# Reshaping a minibinder for a Streptomyces acyl carrier protein

The starting design was a 65-residue minibinder that laid two helices against an acyl carrier protein from Streptomyces.

Target sequence: MTTVHRDSSPDEIRAWLIERVAYYLELPADNIDPGTELAQYGLDSVYSMSIIAEIEDQLQVKIDEMAAWKYPTINALVEYAENLISEPVHSAP

Starting binder: SRADDRLLLEIQFADAKRIARKIVGLKKQYAIDGSPETARKIEREQEKFERAYDEIMVTLERLAQ

Folding the sequences together gives this model.
Amino acid sequence: MTTVHRDSSPDEIRAWLIERVAYYLELPADNIDPGTELAQYGLDSVYSMSIIAEIEDQLQVKIDEMAAWKYPTINALVEYAENLISEPVHSAP
Amino acid sequence: SRADDRLLLEIQFADAKRIARKIVGLKKQYAIDGSPETARKIEREQEKFERAYDEIMVTLERLAQ
Repeated sequence: MTTVHRDSSPDEIRAWLIERVAYYLELPADNIDPGTELAQYGLDSVYSMSIIAEIEDQLQVKIDEMAAWKYPTINALVEYAENLISEPVHSAP
Repeated sequence: SRADDRLLLEIQFADAKRIARKIVGLKKQYAIDGSPETARKIEREQEKFERAYDEIMVTLERLAQ
């Protein structure tokens, strides 16, 4: 039942990603360690691309085309997403 | 050129993400209904994704040089 948006905290985004990964893998959310590389769960490139697309949609951000390579864990994706959300469109005069 | 390959990579990733979303939706549908037709659609889309992914890898290899 978790949804996220640009105002969500890192912990909320992490919980949401855990739920999404668990859903794709058909595993209980408790089985998902956000520090483990997603490939070790057998999460293939199809699901990785889909998760990236979901992050873009929910958080209204554009994710680097190479993100699937750069951010292989839930924790890494959360940190990356938080940096994107925190970037000002217009940071200083 | 590197600029051309960077643009191509953007197009290739957009295509791969589109296919991946379709596969995930089809797998969710299959989990609900168990339809053999849905299973065949998944197989076809997975083949499309594999080709798209191979093309991305080629472009990335060129950009890495």

Every structure and binding outcome here comes from computation, and nothing was measured.

At the center of the interface, binder residues Phe13, Ala20, Ile23, Phe49 and Tyr53 covered a hydrophobic patch formed by target Val46 and Met49. From the binder's first helix, Lys17 and Arg21 made salt bridges to target Glu56 and Asp57. On its second helix, Met57 and Leu60 rested against target Trp69.

## A20G

Binder Ala20, nestled against target Val46 and Met49, became glycine. The variant scored below the starting design and could not be placed reliably on the target. Glycine removes the packing methyl group and tends to loosen a helix, and either effect could be responsible.

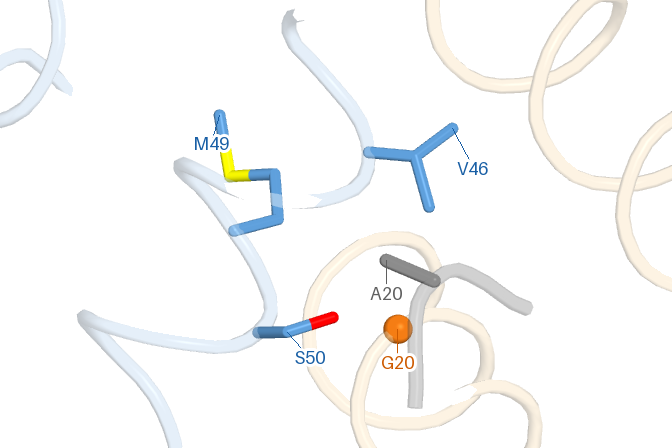
A20G beside target Val46, Met49 and Ser50, with the old side chain in gray, the new in orange and target residues in blue. Here and below, any dashes link polar atoms that lie close in one sampled model; the text counts only contacts that most of the models share.

## F13R+F49T

Binder Phe13, which touched target Met49 and Glu65, became arginine, while binder Phe49, over target Ser45, Val46 and Met49, became threonine. Predicted binding was reduced, and no dependable pose emerged. Losing both rings probably uncovered the hydrophobic patch, though their contributions cannot be separated.

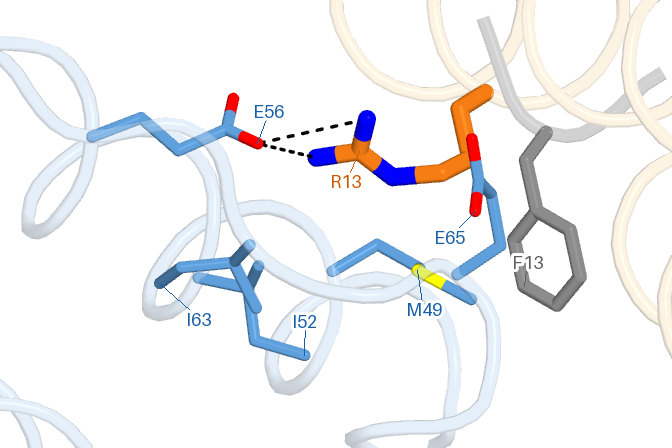
F13R near target Met49, Ile52 and Glu65.

## A20Y+F49L

Tyrosine replaced binder Ala20 and leucine replaced binder Phe49, both neighbors of target Val46 and Met49. The pair was predicted to be deleterious. The binding geometry was uncertain, but tyrosine may be too large for a space that had held a methyl group.

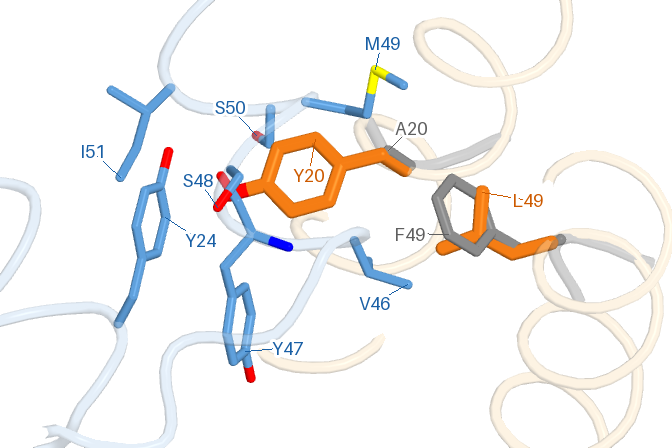
A20Y+F49L laid onto the earlier design's pose, near target Val46, Tyr47 and Met49.

## K17R

Binder Lys17, which lay along target Met49 and paired with target Glu56, became arginine. This substitution was expected to reduce affinity, and it left the pose unresolved. Since the charge was preserved, the site may suit lysine's slimmer tip better than a broad guanidinium group.

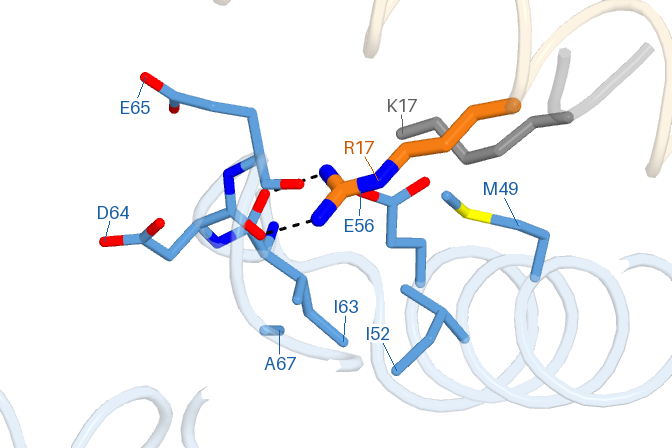
K17R near target Met49, Ile52 and Glu56.

## E10G+F13W

Glycine replaced binder Glu10, which sat near the like charge of target Glu65, and tryptophan replaced binder Phe13, against target Met49 and Glu65. Predicted binding was essentially unchanged, so the starting design was kept.

Gly10 only grazed target Glu65, while Trp13 kept the old contacts and added target Trp69. Extra packing and less repulsion may have been offset by glycine's cost to the helix.

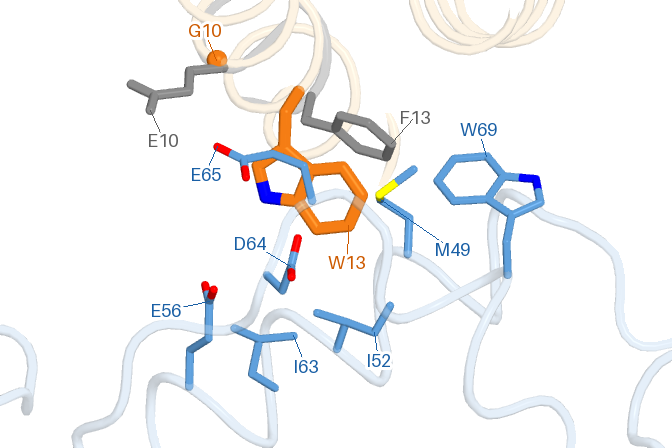
E10G+F13W near target Met49, Glu65 and Trp69.

## R6N+R21H

Binder Arg6, in faint contact with target Met66, became asparagine, and binder Arg21, the partner of target Asp57, became histidine. The variant scored below the starting design, with no trustworthy placement. Removing two positive charges may have weakened attraction to this acidic surface.

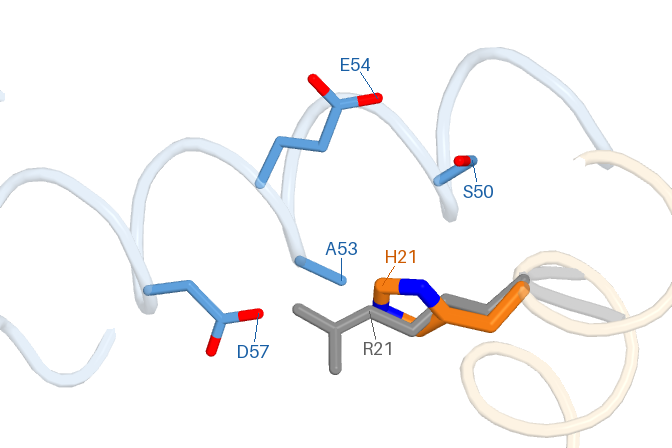
R21H laid onto the earlier design's pose, near target Ala53, Glu54 and Asp57.

## E10P+A20L

Proline took the place of binder Glu10, near target Glu65, and leucine that of binder Ala20, against target Val46 and Met49. Predicted binding was reduced and the pose was unclear. Proline could have disrupted the helix, and leucine could have crowded the interface.

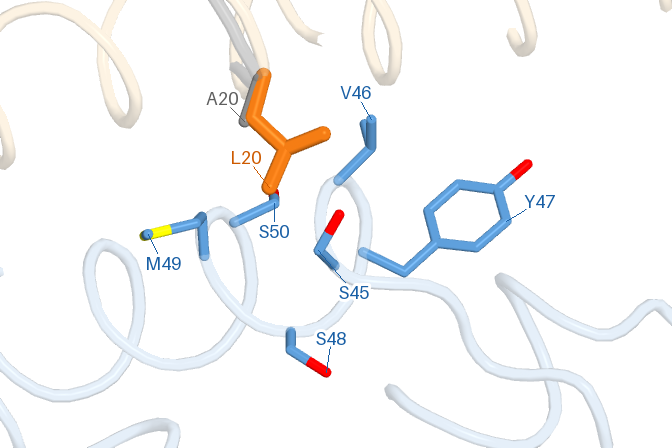
A20L laid onto the earlier design's pose, near target Val46, Met49 and Ser50.

## I56T+L60Y

Binder Ile56, which brushed target Met49, became threonine, and binder Leu60, against target Met66 and Trp69, became tyrosine. The variant scored far above the starting design and became the best design so far.

Thr56 made no consistent contact, and Tyr60 leaned on target Met66. Elsewhere, binder Phe13 reached target Asp64 and binder Tyr53 gained a hydrogen bond to target Trp69. The substituted residues' own contacts do not explain the gain, which may reflect a resettling of the interface.

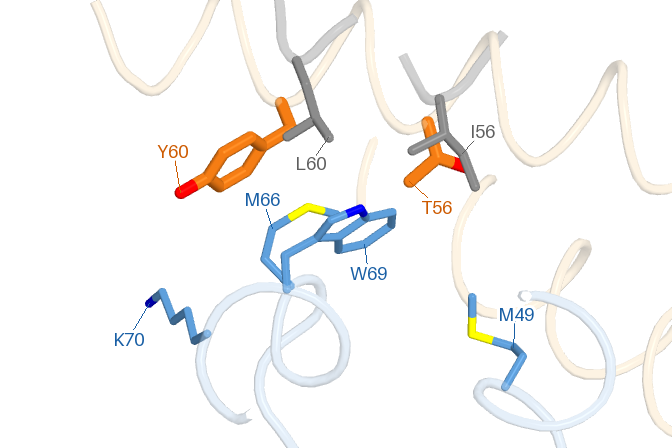
I56T+L60Y near target Met49, Met66, Trp69 and Lys70.

## F49N

On this new background, asparagine replaced binder Phe49, which covered target Ser45, Val46 and Met49. The substitution was predicted to be strongly deleterious, and the binder had no well-defined pose. A small polar amide is probably a poor stand-in for a ring over this nonpolar patch.

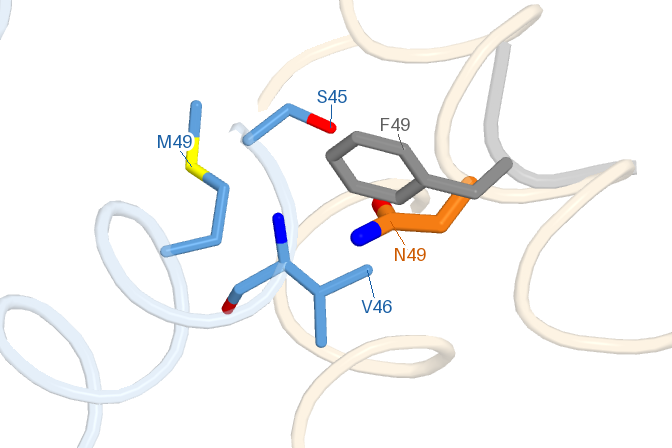
F49N beside target Ser45, Val46 and Met49.

## K27R

Binder Lys27, which lay against target Tyr47 and hydrogen-bonded to it, became arginine. Predicted binding was greatly improved, and the substitution was carried forward.

Arg27 formed a salt bridge with target Asp44 and packed against target Val46 and Tyr47. Arginine's longer reach probably allowed it to serve both roles. That apparently outweighed losing the hydrogen bond and the contacts of binder Phe13 with target Asp64 and binder Tyr53 with target Ser45.

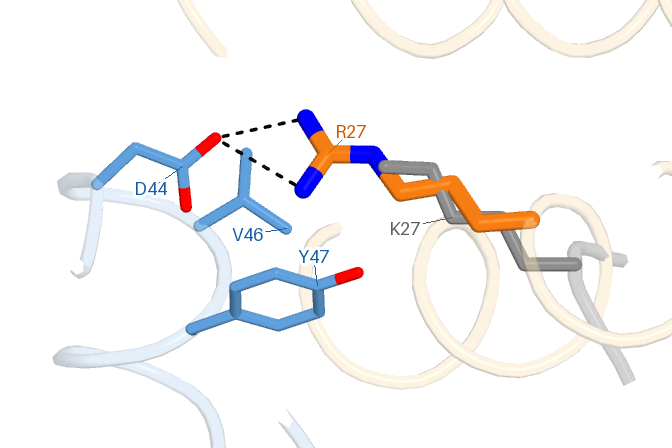
K27R beside target Asp44, Val46 and Tyr47.

## R21K+F49S

Binder Arg21, now touching target Ser50 and Ala53 as well as Asp57, became lysine. Binder Phe49, over target Ser45, Val46 and Met49, became serine. The variant scored far below the best design so far.

Lys21 kept the salt bridge, but Ser49 only skimmed target Ser45 and Val46, making the lost ring the likelier cause. Binder Arg6 and Leu9 gained contacts with target Asp64 and Met66, while binder Glu10 came near the like charge of target Glu65.

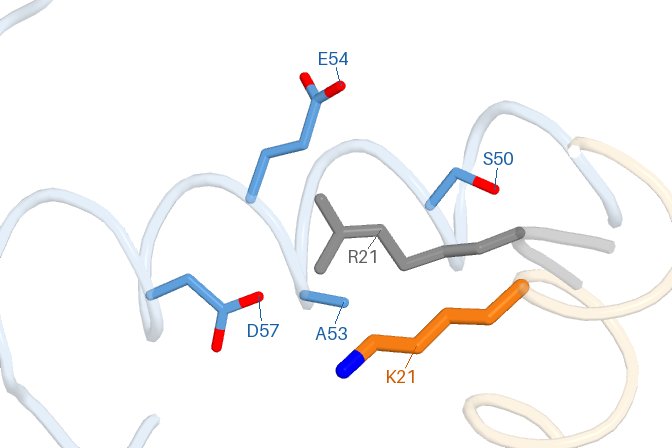
R21K near target Ser50, Ala53 and Asp57.

## R21N+Y60E

Asparagine replaced binder Arg21, the partner of target Asp57. Glutamate replaced binder Tyr60, which by now touched target Glu65 and Met66 and hydrogen-bonded to target Lys70. Together they were expected to reduce affinity sharply.

Asn21 traded the salt bridge for a hydrogen bond to target Ser50, and Glu60 retained only target Met66, although binder Tyr53 regained target Ser45. Lost contacts and a more negative binder facing an acidic target may both have mattered.

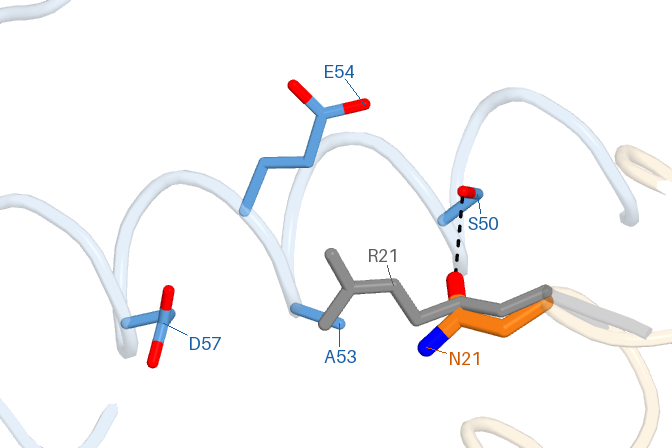
R21N near target Ser50, Ala53 and Asp57.

## K17F+V24Q

Binder Lys17, which stretched across target Met49 and Ala53 to pair with Glu56, became phenylalanine. Binder Val24, against target Tyr24 and Tyr47, became glutamine. Predicted binding was greatly reduced, with no credible pose. The pair removed a salt bridge and put a polar group beside two aromatic rings, and either could account for the drop.

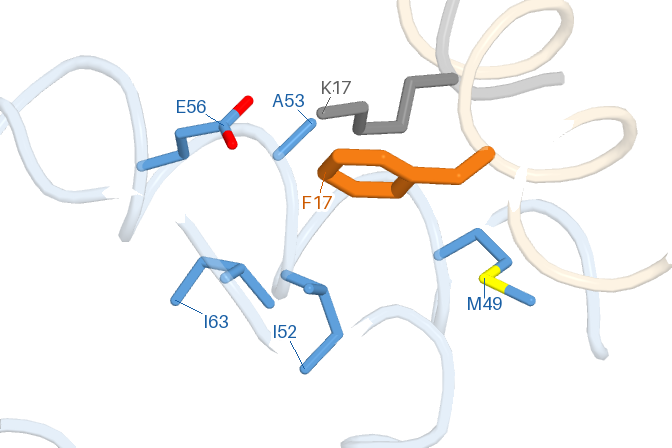
K17F near target Met49, Ala53 and Glu56.

## A31K+Y53L

Binder Ala31, scarcely reaching target Glu26, became lysine. Binder Tyr53, which touched target Met49 and Trp69 and hydrogen-bonded to the latter, became leucine. The pair was predicted to be beneficial, and both substitutions were kept.

Lys31 lay against target Glu26 and formed a salt bridge with it, whereas Leu53 made only light contact with target Ser45, Met49 and Trp69. The new charge pair is a plausible explanation, but neither substitution was tested alone.

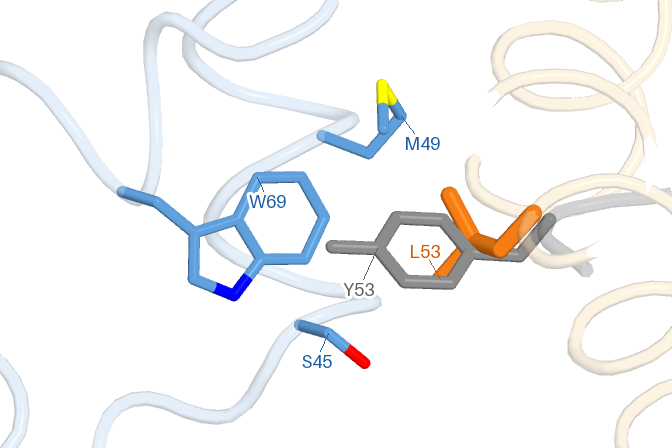
Y53L near target Ser45, Met49 and Trp69.

## E10R+Y60M

Arginine replaced binder Glu10, now just brushing target Lys62. Methionine replaced binder Tyr60, which hydrogen-bonded to target Asp64 and Lys70 and rested on target Glu65 and Met66. The variant scored below the best design so far.

Arg10 hardly engaged target Glu65, and Met60 touched only target Met66. Losing the tyrosine's hydrogen bonds probably cost more than the charge reversal could return.

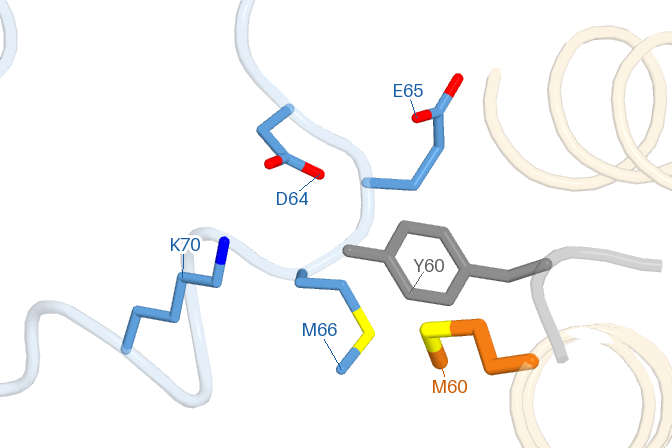
Y60M near target Asp64, Glu65, Met66 and Lys70.

## R21F+M57L

Binder Arg21, touching target Ala53 and paired with target Asp57, became phenylalanine, and binder Met57, now against target Met66, became leucine. The combination was predicted to be neutral and was not adopted.

Phe21 lay over target Ser50 and Ala53, and Leu57 stayed on target Met66. Added packing may have compensated for the missing salt bridge.

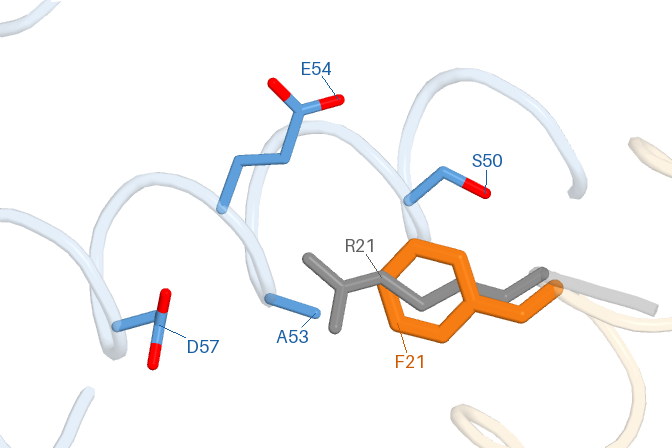
R21F near target Ser50, Ala53 and Asp57.

## The final design: K27R+A31K+Y53L+I56T+L60Y

The best design overall carried five substitutions, scored far above the start and had a confidently predicted interface.

Final binder: SRADDRLLLEIQFADAKRIARKIVGLRKQYKIDGSPETARKIEREQEKFERALDETMVTYERLAQ

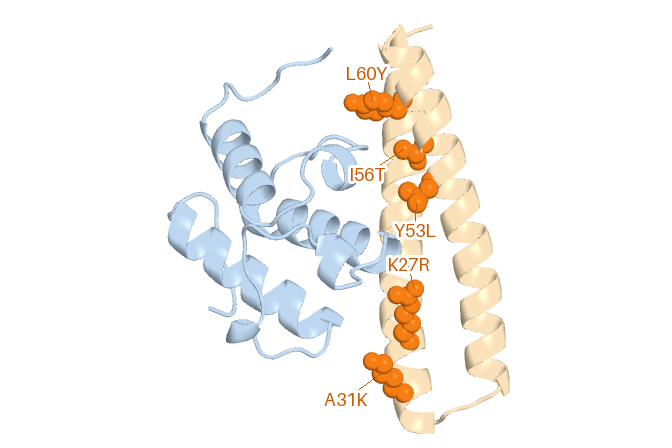
The final complex, with the target in pale blue, the binder in pale orange and side chains that differ from the start as orange spheres.

## What this target wants from a binder

The predictions favor a close hydrophobic fit over target Val46 and Met49. The clearest evidence is for phenylalanine at binder position 49 and alanine at 20, since every variant that changed either scored lower. Binder position 13 appears to suit an aromatic ring, and position 24 a nonpolar side chain, though both were changed only in pairs.

Around that center, the predictions favor positive residues that reach the target's acids: binder Lys17 for target Glu56, Arg27 for target Asp44 and probably Lys31 for target Glu26. Lysine and arginine were not interchangeable, with lysine preferred at 17 and arginine at 27. The bridge from binder Arg21 to target Asp57 looks more negotiable. At binder position 60, the favored residue is tyrosine, which in the final model packed against target Glu65 and Met66 and hydrogen-bonded to target Asp64 and Lys70.

The predictions argue against glycine or bulky side chains at binder position 20 and small polar ones at 49. Less certainly, they discourage proline within the first helix and a more negative charge on the binding face.